# Minibinder substitutions against a DUF6817 domain-containing protein

The target is a DUF6817 domain-containing protein.

Target sequence: MKEKFKQLAELGAGDFQHLNGSLTEHLKGTQNILKQWGASDVLQTAGLFHAAYGTAGFDENMVSLDQRKYIAEIIGEEEEALVYLYCSCDRDHVFPQFNKEKSIKFRDRFNETSIEIDDKTLNLFCELTVANELELVLASDDFKKQYGEELLELFRRMDAYLSPQAVKAYREALSDL

Starting binder sequence: MQDDSDIAFIMMLLEMLEDLMDDPPGKGEIKKLVRILEMLIKMLKKMPNSEKREKIKEILEEFLEELEEEEEEEEEEQ

This is the structural model for those sequences.
């Protein structure tokens, strides 16, 4: 069993290494940032798979919504629920509410419904959001120039939900704007 | 592009597979390994064929067969 896995890893790495793209690096980078911040395995896995169903404004998806149960069997039910929440988030509706509304009403862009979520879930959502966007800021000077001020404004509104490590990280990465 | 998304998904599945194989798999982990291998085979069937990819598919199928035999043995012991 372990020898077949080593065989697969060597052949798989060779076949896919030259086709590996910025999306793979971004997903791994998001997971690594969350790991550095001391995030749970649930959140780290959600970071790795956060684009599974696509996200608002970034419509390439890895799998279809019909496969949610199958993905939950692979990554875990809690992990998949968080991935779905992240992918389904209507950011234009939800993001303006942070630090401006008493409670945050999530809008699911896939089925156009609104839901209330608890503080624990809001913490996970915000931590994932900052890790995801900060990975792009760190990986691309052009992305940082184009979106850095907007992201800094957003992250400041999320402060109440973020870990101290996330707050320190985004303030350092965006300090020179 | 969709090809970049498919490759990223394959790489994420391979990373999960590596993490699960670091320790001996428990009962629940065998089923997860089966699902990962099934999905990897499905993804490779969607990609342009090559001798290297055929060999990878063959290894995945052999590995899946071994894990399914272990899964059946566990069910019979209950």

All structures and binding outcomes here are computed predictions, not measurements.

## The middle of the binder's first helix

Problem: How does M12I + D22E + L44F affect the starting binder?

Solution: Predicted affinity rises, and this becomes the parent sequence. In helix 1, Ile12 keeps methionine's packing against target Leu27, Leu48 and Phe49 but releases Thr24 and Lys28. Phe44 in helix 2 touches target Phe16, as leucine did, while loop residue Glu22 makes no lasting contact. No single substitution can be credited.

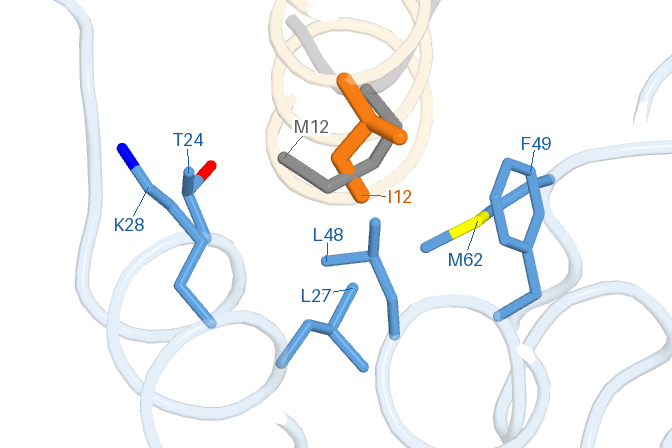
M12I, with the old side chain gray, the new one orange, and target residues including Leu27, Leu48 and Phe49 blue. Dashes in these pictures mark polar contacts in a single prediction; the text counts only contacts that most of the models share.

Problem: What does L13H + E38D + L67G do to the parent sequence?

Solution: It brings a large predicted loss, with no reliable binding pose. In the parent, Leu13 packs against target Ile74, Glu38 hydrogen-bonds to target Tyr70, and Leu67 touches target Met1. A more polar ring, a shorter acid or a missing side chain could each disturb these contacts.

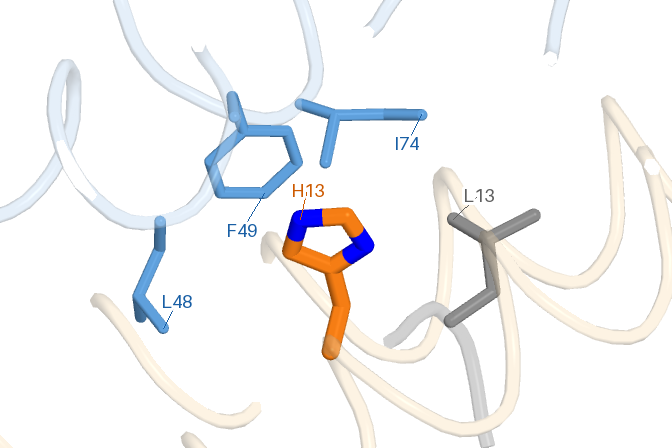
L13H with target Leu48, Phe49 and Ile74.

Problem: What follows from M16F alone?

Solution: It is predicted to strengthen binding and is carried forward. The binder's Phe16 keeps methionine's contacts with target Phe49 and Ile74 and adds Thr45 and Ile75. The aromatic ring probably fills this largely nonpolar patch better.

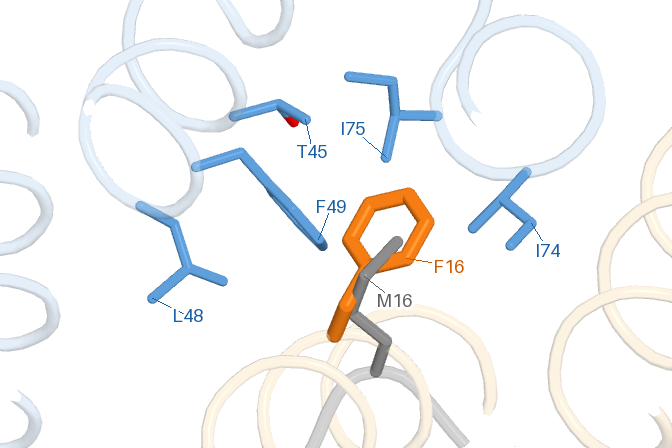
M16F with target Thr45, Leu48, Phe49, Ile74 and Ile75.

Problem: How does I10Q change the complex?

Solution: Predicted affinity falls sharply. Ile10 in helix 1 rests against target Phe16, whereas glutamine finds no steady partner, and binder Leu13 also loses target Ile74. A polar amide seems a poor replacement beside that aromatic ring.

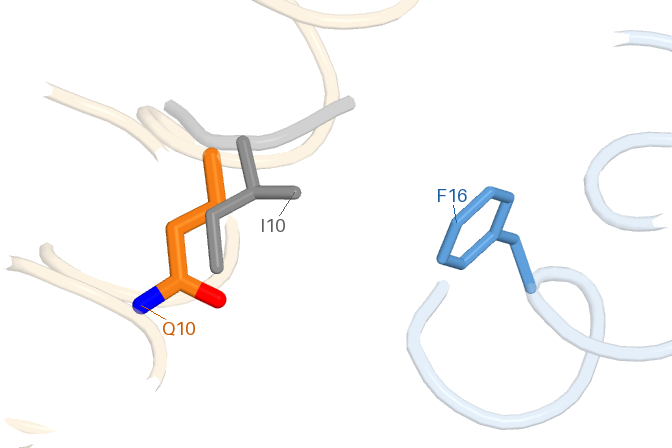
I10Q with target Phe16.

Problem: How does I12L + M21F + E38K compare with the parent sequence?

Solution: It is predicted to destabilize the complex greatly, leaving the pose uncertain. The parent's Ile12 touches target Leu27, Leu48, Phe49 and Met62, its Met21 touches target Phe5, and its Glu38 bonds to target Tyr70. Without a dependable pose, the contacts cannot explain the loss.

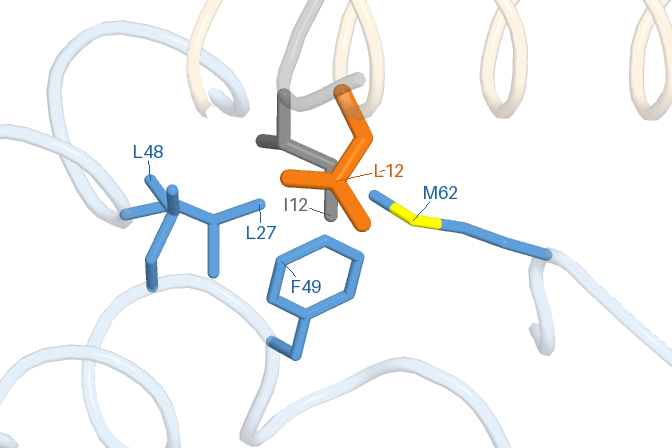
I12L with target Leu27, Leu48, Phe49 and Met62.

Problem: What is the effect of F16N + K32R + F63Y?

Solution: The predicted loss is large. Binder Asn16 keeps target Phe49 but gives up Thr45, Ile74 and Ile75. In helix 3, Tyr63 keeps target Met1 but loses Lys4 and Phe5. Arg32 gains a hydrogen bond to the backbone of target Ile74, apparently too little to repay the lost packing.

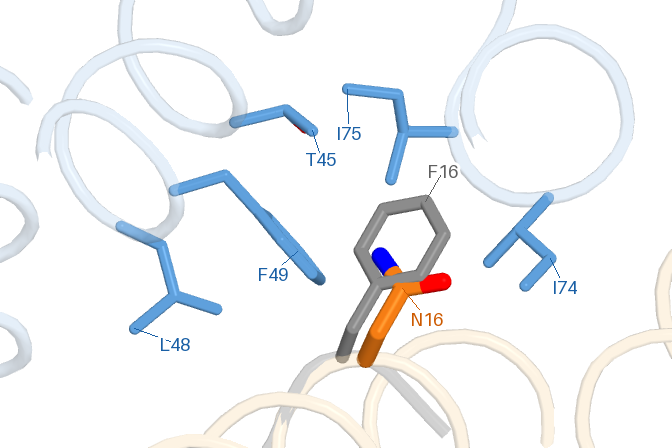
F16N with target Thr45, Leu48, Phe49, Ile74 and Ile75.

## The flanking contacts and the second helix

Problem: How does A8E + M21Y fare?

Solution: Predicted affinity falls. Glu8 in helix 1 touches target Leu23, as alanine did, and loop residue Tyr21 adds target Met1 to the existing Phe5 contact. Elsewhere, binder Leu13 and Leu14 lose target Ile74 and Phe16, respectively, which may outweigh the additions.

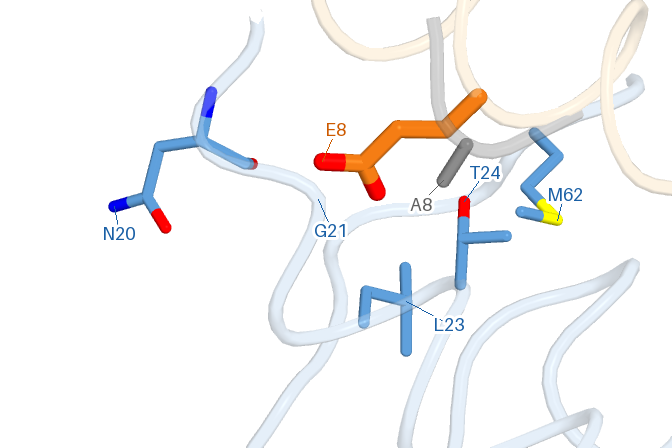
A8E with target Asn20, Leu23, Thr24 and Met62.

Problem: What happens with A8Q + F9L + F63V?

Solution: This design is predicted to weaken binding greatly. Gln8 adds target Met62, but Leu9 loses target Phe49 and Ile71, and Val63 loses target Met1. Replacing both aromatic rings with smaller groups plausibly leaves gaps, though neither change is tested alone.

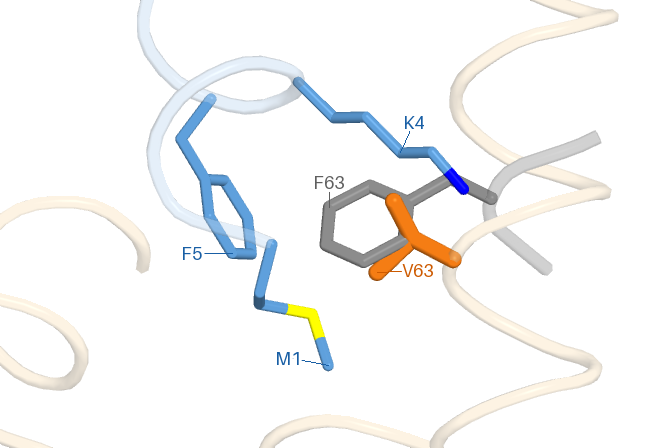
F63V with target Met1, Lys4 and Phe5.

Problem: What does I12L + K32R + E38K do?

Solution: Predicted affinity drops steeply. Leu12 keeps isoleucine's partners, and Arg32, like lysine, only grazes the target. Lys38 loses the hydrogen bond to target Tyr70, and binder Arg35 loses its salt bridge with target Glu73. The charge reversal in helix 2 is a plausible but unproven cause.

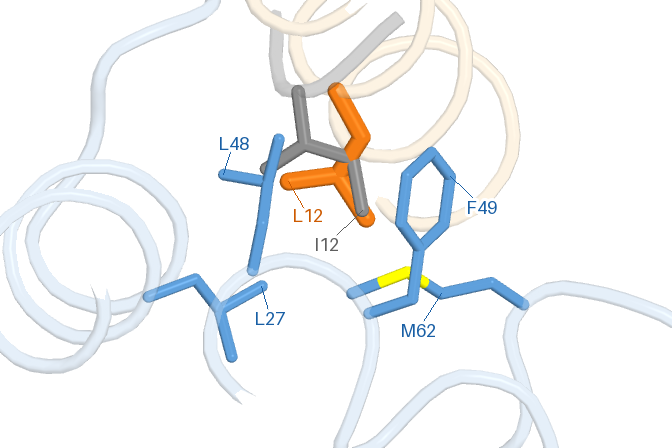
I12L with target Leu27, Leu48, Phe49 and Met62.

Problem: What results from L67Y in helix 3?

Solution: The result is a predicted loss. Tyrosine touches target Met1 just as leucine does, but contacts rearrange elsewhere: binder Leu13 leaves target Ile74, and binder Glu66 loses its hydrogen bond to the target Met1 backbone. The bulkier ring may nudge the helices out of place.

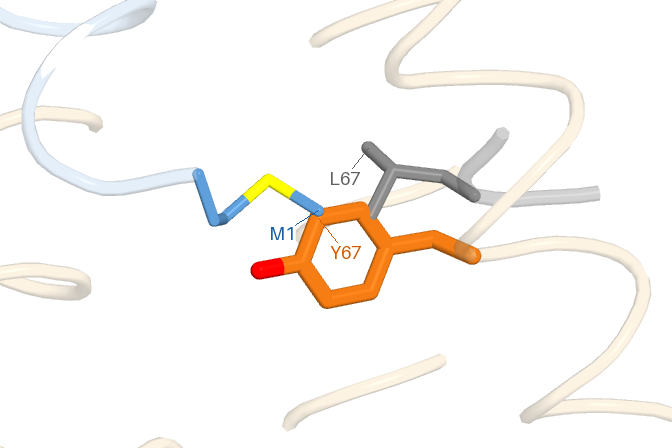
L67Y with target Met1.

Problem: How does I12L + I36Q compare with the parent sequence?

Solution: It gives a large predicted gain and becomes the parent sequence. Gln36 in helix 2 still packs against target Ile74 and now also hydrogen-bonds to its backbone. Leu12 keeps target Leu48 and Phe49, trading Leu27 and Met62 for Lys28. The pose shifts, binder Asp6 forms a backbone-to-backbone hydrogen bond with target Met62, and binder Phe9 reaches target Ala52.

Glutamine's ability both to pack and to bond may matter, but neither substitution is isolated. Leucine at position 12 evidently can be accommodated, which casts more suspicion on E38K, its companion in both earlier losses.

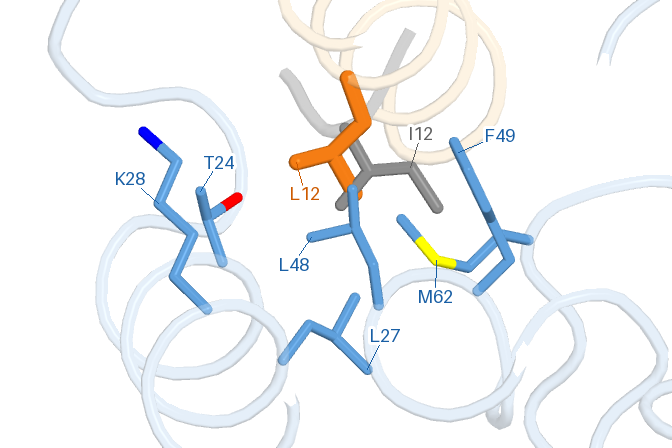
I12L with target Leu27, Lys28, Leu48, Phe49 and Met62.

## The binder's N-terminal end and third helix

Problem: What does A8E do by itself in this parent sequence?

Solution: It is predicted to weaken binding. Ala8 touches target Asn20, whereas glutamate packs against target Leu19 and Met62 and hydrogen-bonds to Thr24. However, binder Ser5 and Asp6 lose target Met62, and binder Met11 loses target Phe16. The new bonds seem to come at the expense of neighbouring contacts.

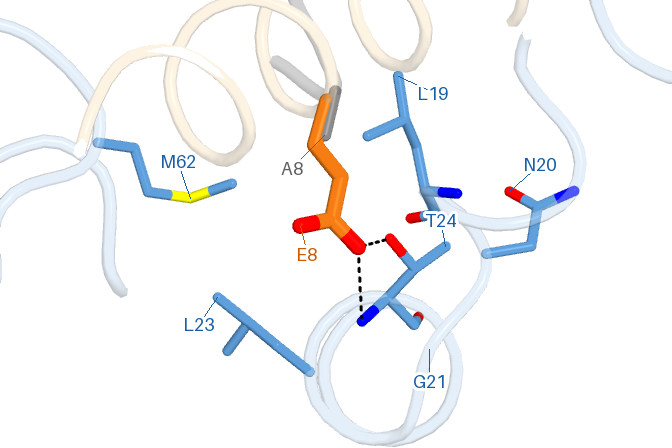
A8E with target Leu19, Asn20, Thr24 and Met62.

Problem: What is the outcome of K32R + I56M?

Solution: Predicted affinity is essentially unchanged, so the parent sequence stays. Neither lysine nor arginine at position 32 holds a steady contact. Met56 in helix 3 keeps target Leu11 but loses target Phe16, while binder Met11 gains target Leu8 and Ala9, perhaps in compensation.

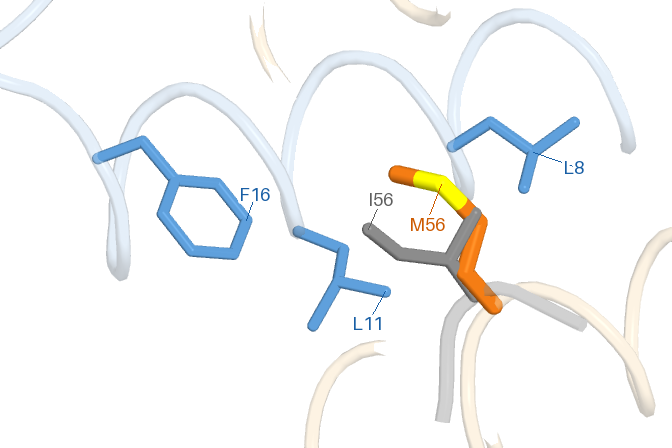
I56M with target Leu8, Leu11 and Phe16.

Problem: How does S5R + A8E + K42E fare?

Solution: There is no clear predicted gain or loss, and the parent is retained. Arg5 keeps serine's contact with target Met62 and adds a salt bridge to target Glu60. Glu8 again bonds to target Thr24, and Glu42 packs against target Tyr70 as lysine did. The accompanying substitutions may offset the cost of Glu8.

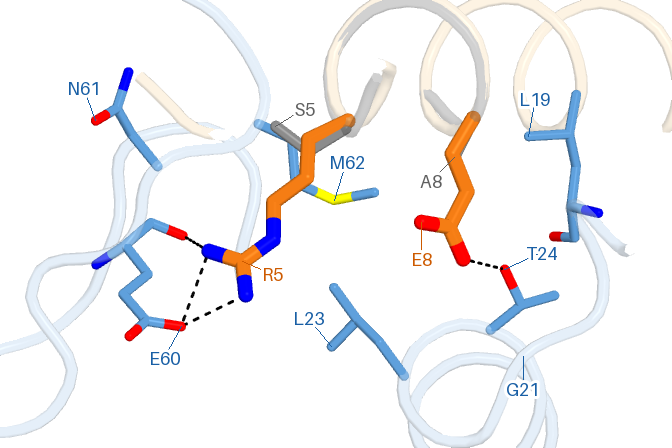
A8E and S5R with target Leu19, Thr24, Glu60 and Met62.

Problem: What does S5R + K55M + I56M change?

Solution: Predicted binding holds about level, and the parent stays. Arg5 now hydrogen-bonds to the backbone of target Asn61, without a salt bridge. Met55 and Met56 both keep target Leu11, although Met56 loses target Phe16. These positions appear fairly tolerant.

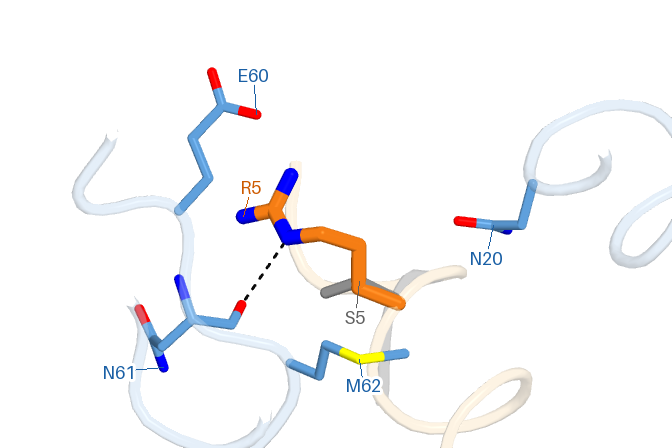
S5R with target Asn20, Glu60, Asn61 and Met62.

## The whole interface

The best design combines M12L + M16F + D22E + I36Q + L44F, with a large predicted gain over the start and a confidently modelled interface.

Final binder sequence: MQDDSDIAFIMLLLEFLEDLMEDPPGKGEIKKLVRQLEMLIKMFKKMPNSEKREKIKEILEEFLEELEEEEEEEEEEQ

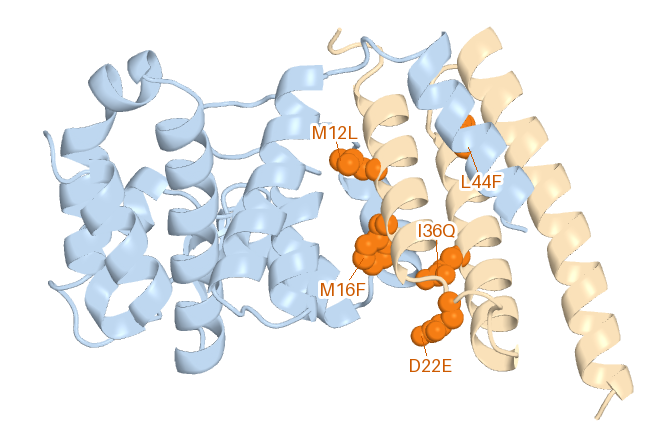
The final complex, with the target pale blue, the binder pale orange and side chains that differ from the start as orange spheres.

The predictions favor a hydrophobic face on binder helix 1, with Phe9, Leu12, Leu13 and Phe16 gathered around target Phe49. Phenylalanine at position 16 has the clearest support from a single substitution. In helix 2, they favor Gln36 bonding to the target Ile74 backbone, in combination with Leu12. In helix 3, they favor keeping Phe63 and Leu67 against the target's N-terminal residues, with Glu62 and Glu66 forming salt bridges to target Lys4.

The predictions disfavor tyrosine at binder position 67, glutamate alone at 8, and glutamine at 10, the last tested only before the pose shifted. Shrinking the binder's interface phenylalanines or replacing its Glu38 also accompanies large predicted losses, though only in combined substitutions. Extra hydrogen bonds or salt bridges near the binder's N-terminus bring no predicted gain in these designs, so preserving the nonpolar packing appears to matter more.